# A minibinder for a Burkholderiales DUF3016 protein

The target is a DUF3016 domain-containing protein from Burkholderiales.

Target sequence: MLTLRFTSIALGLCLALAGTARAGSVTVAFAEPPARFSDAGDSFAEEKHNLQSLARHLEALGATLPAEQSLKIELIDVDLAGEMRFTRLSPGRMLRILRGGTDVPRVTLRYTLESNGRVLSSAEETVADLDYAHRGAGVHADSSLYFEKRMLTQWFRSRFASPGRP

Starting binder sequence: MTREEAREILRENRPKLVIVEDDGLLILRIRIDGEILEIRAYNPSNEELARIFIEVAEEEGIKLRRRRRR

Predicted starting complex, target first:
């Protein structure tokens, strides 16, 4: 984790020296073992893929930050939308089922927002979308983590959007 | 799951199926009775299960939609 953060910081500095970057940065880390995520996937391989996908999504939102800002996020827990359940469609094997109600997507994270090296804000939050099943897309969503990414985008905008952004 | 079992399920339920290709991975979403079931093809067992449903749905003329992310 520290090696990855060092690499990310170095790349960010290179971009700033290139003189064309006008966006800030978001860097994402994961809670180190022995922490286990509540529900980040059906297998270790899926969990790794899903966590990396969420991290890339959050890092891409850095394009919306002012150039002087850097946001460091640590994902402490991830609970994907839906839950693993047995179904007659695959006897003896659980499938992920999205039903609405209590199976909402939920992420616990810690962040530090800095501007020109000064800490502007820092908090630990649990982000959830209590009404995820009623807000569009459903089976037609265009990504594997649609509900989680939508939730995180809305959270990000509510916390770090520039004045005049929705 | 056998192809015959998948055929019976698809004929009985007449679900809507959507294939999502995201980040090089295939995900099959099946909507039955207001719930969404996801088969994420991260392993060979799930890949085979998704393939069986997709192939049988095509044979049965059941509506199947593809969604792709770049």
């Amino acid at each position: 984790m520290l090696t990855l953060r060092f690499t990310s910081i170095a790349l960010g500095l290179c971009l700033a020296l290139a003189g064309t970057a006008r966006a800030g940065s978001v860097t994402v880390a994961f809670a180190e073992p022995p922490a286990r995520f509540s529900d980040a996937g059906d297998s270790f391989a899926e969990e790794k893929h899903n966590l990396q996908s969420l991290a890339r999504h959050l890092e891409a939102l850095g394009a919306t930050l002012p150039a002087e800002q850097s946001l460091k996020i640590e994902l402490i827990d991830v609970d994907l939308a839906g839950e693993m359940r047995f179904t007659r469609l695959s006897p003896g094997r659980m499938l992920r089922i999205l039903r609405g109600g209590t199976d909402v997507p939920r992420v616990t994270l810690r962040y530090t927002l800095e501007s020109n090296g000064r800490v502007l804000s820092s908090a630990e939050e649990t982000v959830a979308d209590l009404d995820y099943a009623h807000r569009g897309a459903g089976v037609h969503a265009d990504s594997s983590l649609y509900f989680e990414k939508r939730m995180l985008t809305q959270w990000f905008r509510s916390r770090f959007a520039s004045p005049g952004r929705p | 799951m056998t192809r015959e079992e998948a055929r019976e399920i698809l004929r009985e339920n007449r679900p809507k199926l959507v294939i999502v290709e995201d980040d090089g991975l295939l995900i099959l979403r099946i909507r039955i009775d207001g719930e969404i079931l996801e088969i994420r093809a991260y392993n060979p067992s799930n890949e085979e299960l998704a393939r069986i449903f997709i192939e049988v749905a095509e044979e049965e003329g059941i509506k199947l939609r593809r969604r792709r992310r770049r």

Every structure and every effect on binding described here comes from computation, not from experiment.

## The binder's first three strands

The first variant combines I39A and R40K in binder strand 3, and its predicted affinity is lower than that of the starting design, which remains the baseline. Originally, I39 grazes target L95, while R40 forms a salt bridge with target E46 near the like-charged target R96. The variant cannot be placed reliably. Alanine removes hydrophobic bulk and lysine offers fewer hydrogen-bonding options than arginine, so either could be responsible.

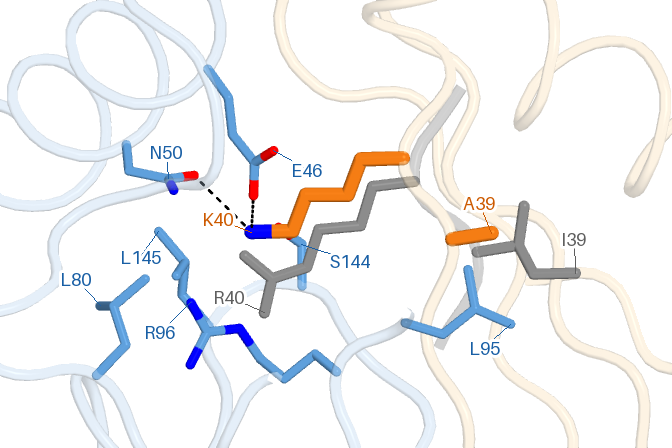
I39A and R40K are shown near target E46, L95 and R96, with old side chains in gray, new ones in orange and target residues in blue. Here and below, any dashes link polar atoms that lie close in one sampled model; only those that persist from model to model count as bonds in the text.

K16N, in strand 1, is predicted to be harmless. The lysine only brushes target V139 and H140, and the shorter asparagine makes no lasting contact, so there is probably little to lose. The baseline keeps K16.

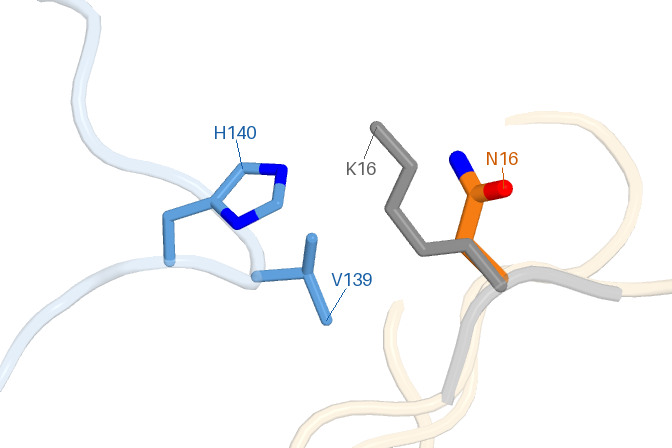
K16N is shown with target V139 and H140.

With E35Q in strand 3, predicted affinity is essentially unchanged, and the baseline stands. Glutamine packs against target I97 and R99 as glutamate does, but gives up the salt bridge to R99. That charge pair appears dispensable while the packing remains.

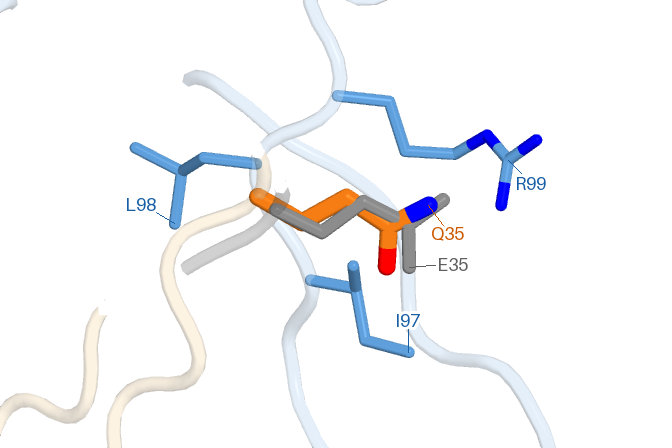
E35Q is shown beside target I97, L98 and R99.

R29P, in strand 2, is predicted to be very harmful and is discarded. The arginine lies against target V139 and hydrogen-bonds to the backbone of target A141 and S143, whereas the variant has no dependable binding pose. Proline cannot supply those bonds and, lacking a backbone NH, may also disrupt the strand.

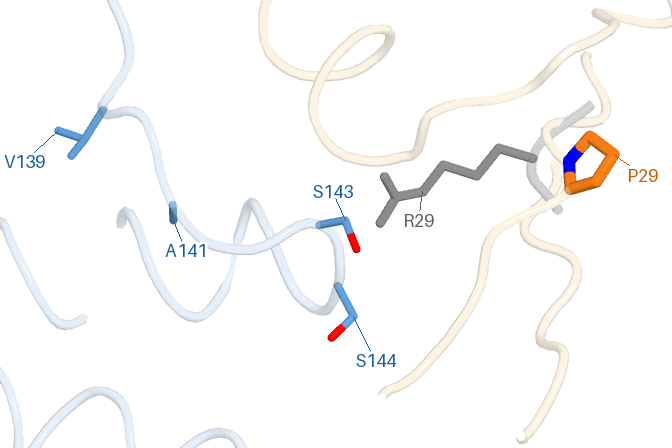
R29P is shown with target V139, A141, S143 and S144.

The strand 2 substitution L25M leaves predicted affinity about the same and is not adopted. Both leucine and methionine rest on target H49, suggesting that this contact accepts either nonpolar shape.

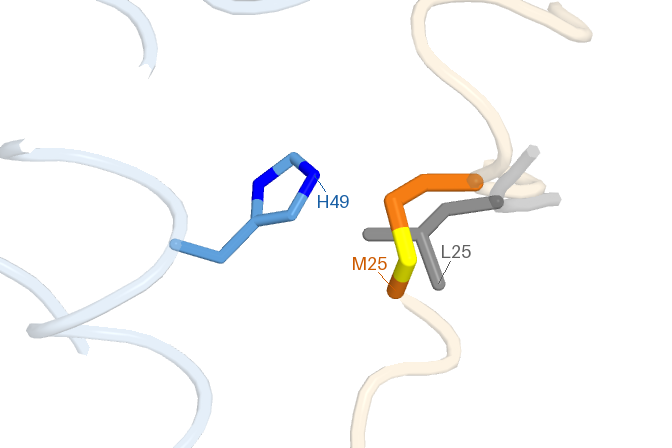
L25M is shown next to target H49.

Predicted affinity is lower when E35I and L37F are made together in strand 3, so neither is kept. In the baseline, E35 contacts target I97 and R99, and L37 packs against target L89 and L95. The variant's placement is uncertain. Since E35Q tolerates loss of the charge, isoleucine's branching or phenylalanine's bulk is a likelier cause, though the two cannot be separated.

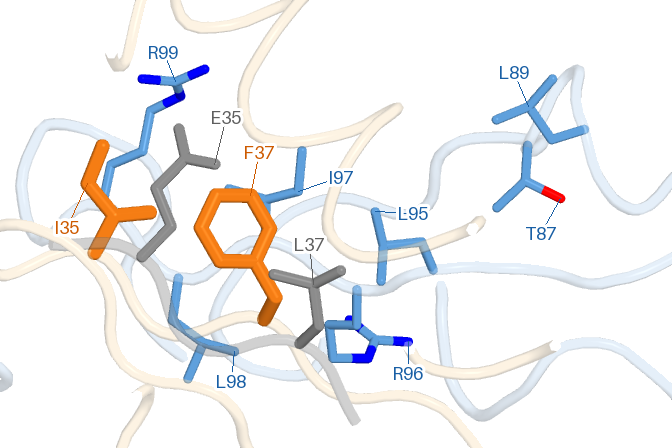
E35I and L37F are shown with target L89, L95, I97 and R99.

K16Q is predicted to be neutral, leaving the baseline in place. Like lysine, glutamine only skims target V139 and H140 from strand 1. Elsewhere, binder L49 gains packing with target R93 and binder M1 loses it with target L89, with no evident net effect.

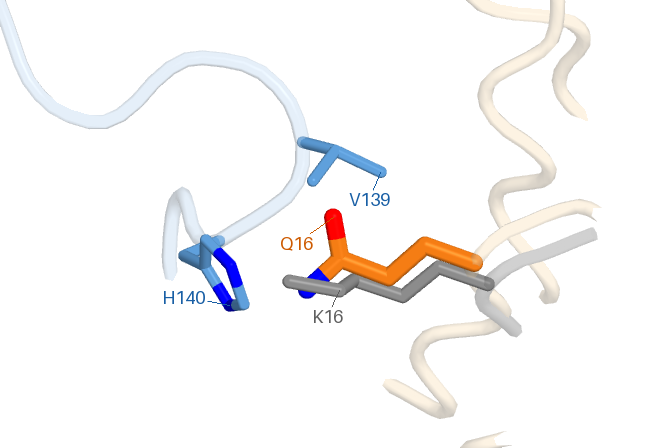
K16Q is shown near target V139 and H140.

For I27T with I30R, both in strand 2, predicted affinity is far lower, and the pair is dropped. In the baseline, I27 packs against target S144 and I30 scarcely reaches target V139; the variant yields no trustworthy pose. Replacing isoleucines with polar and charged residues may weaken the interface, the binder's own fold, or both.

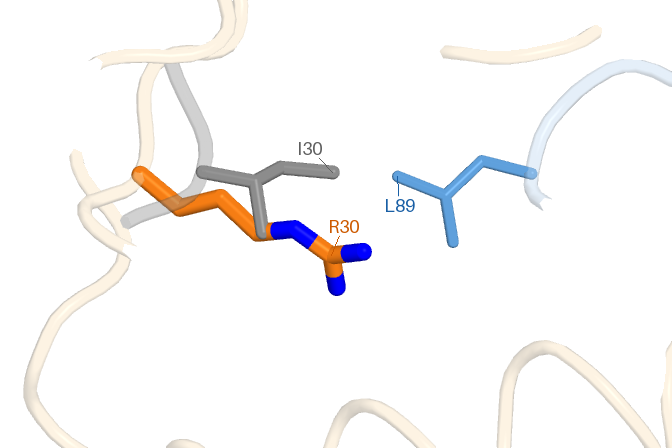
I30R is shown with target L89.

## The loop at binder position 42 and the flanking contacts

Y42H, in the loop after strand 3, and F53M, in helix 2, are together predicted to be very harmful, and both are set aside. Y42 packs against target E46 and H49 and hydrogen-bonds to target H49 and N50, while F53 lightly touches target L89. The variant's position on the target is unresolved. A smaller, more polar histidine may cover this surface poorly, but losing the phenylalanine could also disturb the binder's packing.

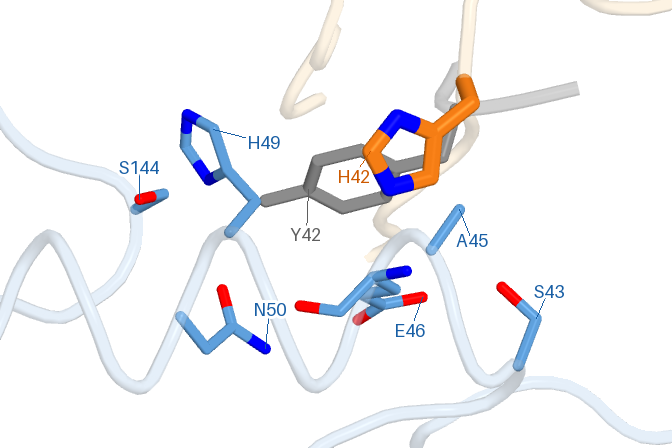
Y42H is shown near target E46, H49 and N50, with the variant superimposed on the earlier design's pose.

Combining R29K in strand 2 with E38D in strand 3 gives lower predicted affinity, so the baseline holds. Lysine packs against target D142 but loses arginine's contact with target V139 and its hydrogen bonds to the target backbone. Aspartate retains the backbone pairing with target R96 but no longer packs on target L98. Binder D22 also loses its bond to the backbone of target S144, and a new salt bridge from binder R65 to target D142 apparently cannot compensate. Both substitutions conserve charge, which suggests that reach and geometry matter at one or both sites.

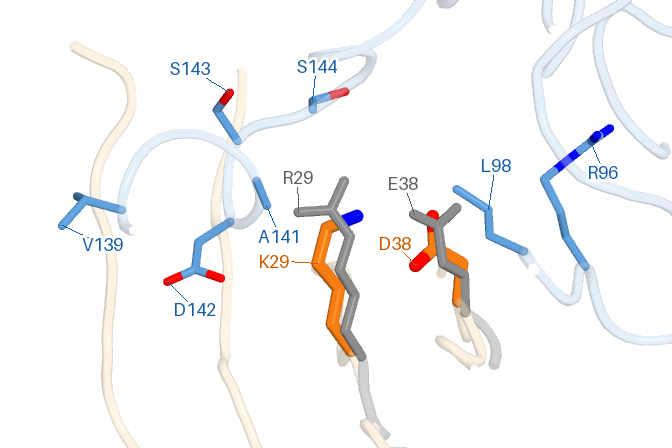
R29K and E38D are shown with target R96, L98, V139, A141, D142 and S143.

K16M makes no appreciable difference to predicted affinity and is not retained. Methionine turns lysine's glancing contact into packing against target H140, yet this strand 1 position again seems to contribute little.

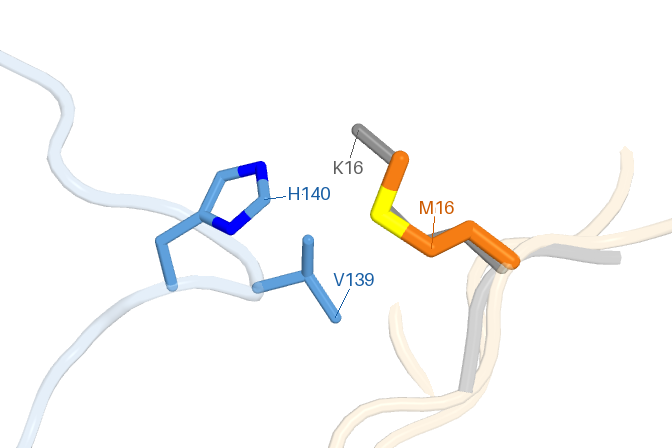
K16M is shown beside target V139 and H140.

Y42F is predicted to be helpful and becomes the baseline. Phenylalanine preserves the loop's packing against target E46 and H49 while giving up tyrosine's hydrogen bonds to target H49 and N50. Those bonds may not repay the cost of removing the hydroxyl from water, making nonpolar coverage the more useful feature.

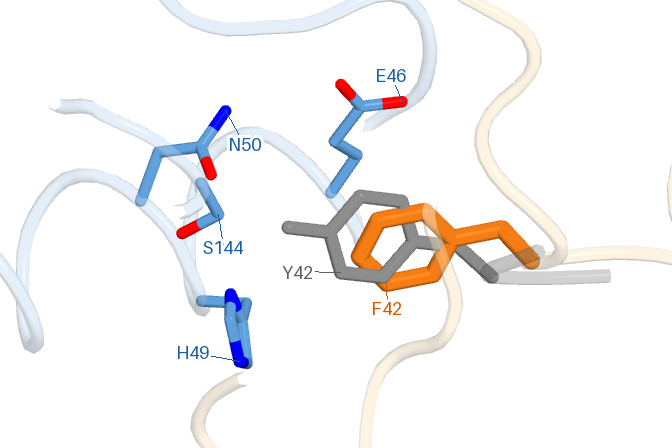
Y42F is shown with target E46, H49 and N50.

Predicted affinity is higher again with N46D in helix 2 and R67Y in strand 4, and both carry forward. Aspartate converts asparagine's hydrogen bond with target R93 into a salt bridge. Tyrosine keeps arginine's packing against target D142 but loses its bond to the backbone of target H140. Binder V20 and L37 also gain packing with target D142 and I97, respectively. The new charge pair is a plausible contributor, but neither substitution is tested alone.

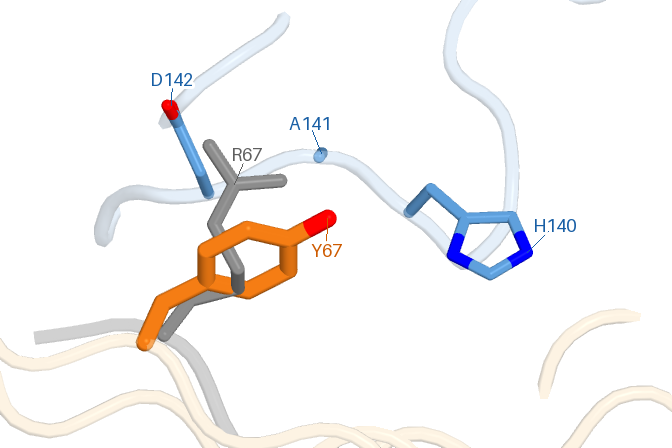
R67Y is shown with target H140, A141 and D142.

K16E in strand 1 and F42M in the loop together prove helpful in the prediction, and both join the baseline. By this stage K16 hydrogen-bonds to target H140; glutamate keeps such a bond and adds packing. Methionine covers target E46 and H49 as phenylalanine does, so an aromatic ring seems unnecessary. Nearby, binder D23 gains packing with target S144 as binder D22 loses a hydrogen bond to it. These contacts do not reveal which substitution brings the gain.

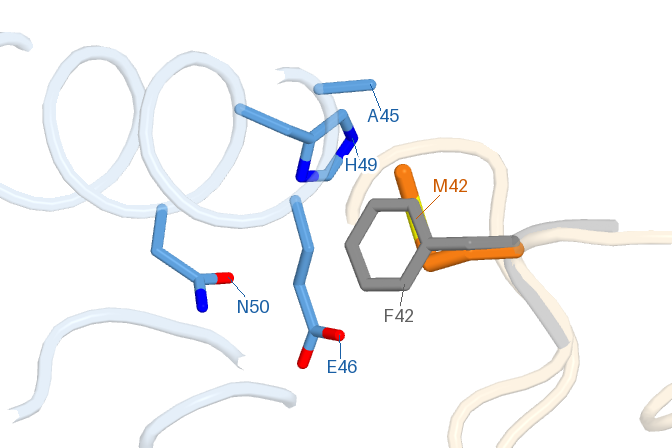
F42M is shown near target A45, E46, H49 and N50.

E47R in helix 2, paired with R65P in strand 4, is predicted to be harmless but no improvement, and the baseline is unchanged. Neither residue at position 47 contacts the target consistently, and both at position 65 merely graze target H140. Binder Y67 gains a hydrogen bond to H140, while binder D46 comes near the like-charged target D42. The peripheral location of both substitutions probably explains the tolerance.

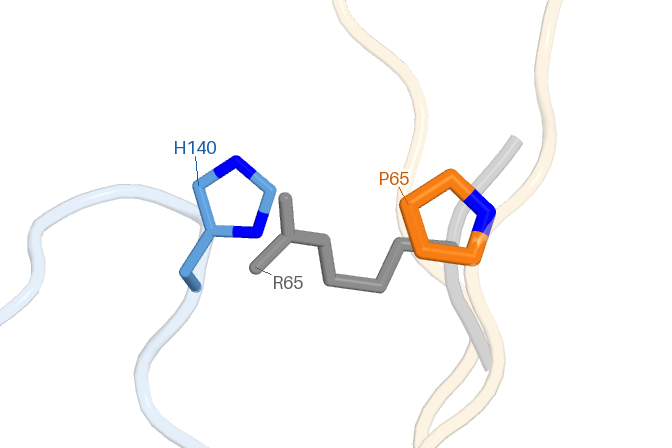
R65P is shown beside target H140.

## Where the binder meets target L95 and V139

With L37H in strand 3, predicted affinity is far lower, and leucine stays. L37 packs against target L95 and I97, whereas histidine retains only I97. The binder shifts, gaining hydrogen bonds from D22 to target H49 and S144, but its M1 and I9 leave target L89 and its E16 loses the bond to target H140. A polar ring seems poorly suited to this aliphatic patch.

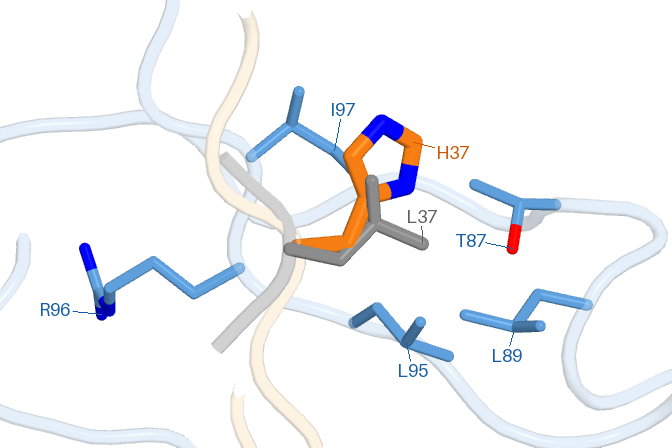
L37H is shown with target L89, L95 and I97.

L37H combined with F53V in helix 2 is likewise predicted to be very harmful and is not kept. Histidine again loses target L95, and the binder shifts with similar losses. Neither phenylalanine nor valine at position 53 holds a target contact in this comparison. Because L37H alone produces a large drop, it is sufficient to explain this one.

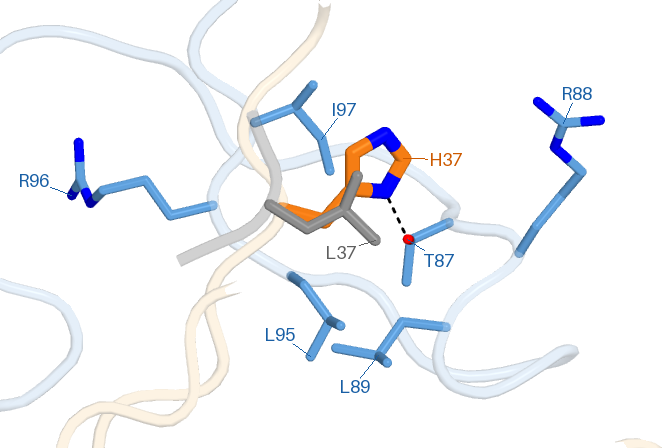
L37H, in the variant that also carries F53V, is shown with target L89, L95 and I97.

R31L, in strand 2, gives higher predicted affinity and enters the baseline. Arginine makes only marginal contact with target G138 and V139, while leucine packs against both. Binder I36 gains packing with target L98 and F147, and binder R29 with target A141, although some contacts lapse, including the bond from binder E16 to target H140. A compact nonpolar side chain probably suits this uncharged patch better than a long, charged one.

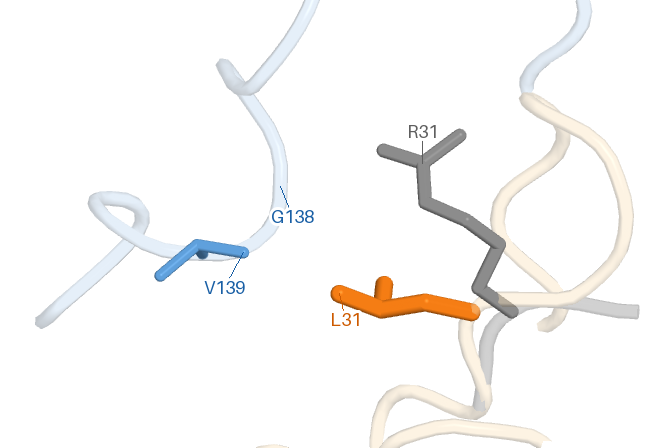
R31L is shown against target G138 and V139.

## The complete interface

The best design carries K16E, R31L, Y42M, N46D and R67Y. Its predicted affinity is far higher than that of the starting design, and its interface is modelled with confidence.

Final binder sequence: MTREEAREILRENRPELVIVEDDGLLILRILIDGEILEIRAMNPSDEELARIFIEVAEEEGIKLRRYRRR

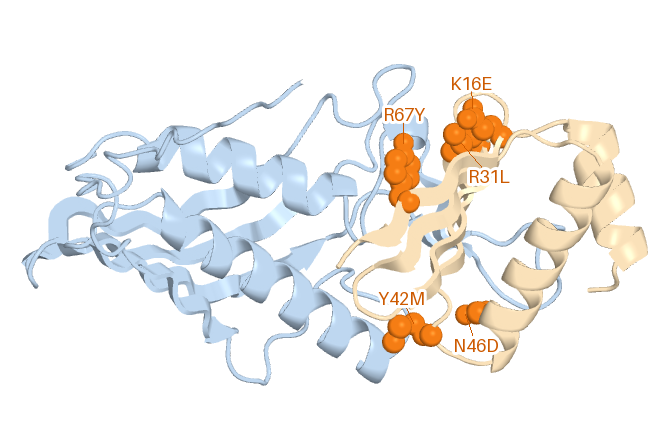
The final complex is shown with the target in pale blue, the binder in pale orange and the side chains that differ from the start as orange spheres.

The predictions favor a binder whose strand 3 pairs with the target's strand, through the backbones of binder I36 and E38 and target L98 and R96. Nonpolar side chains surround this pairing: binder L37 against target L89 and I97, and binder L31 against target G138 and V139. Binder position 42 also favors a nonpolar residue, phenylalanine or methionine, over target E46 and H49.

Among polar contacts, the predictions favor keeping binder R29 to bond with the backbone of target A141 and S143. The best design also pairs binder D23 with target R56 and K149, R40 with target E46, D46 with target R93, and R69 with target D142, though none of these salt bridges is tested in isolation. Binder positions 16, 25, 47 and 65 tolerate the substitutions tried, and position 35 can lose its charge.

The clearest choices to avoid are proline at binder position 29 and histidine at 37. Paired substitutions also counsel caution about polar residues at 27 and 30, greater bulk at 37, and shorter side chains at 29 and 38 to 40.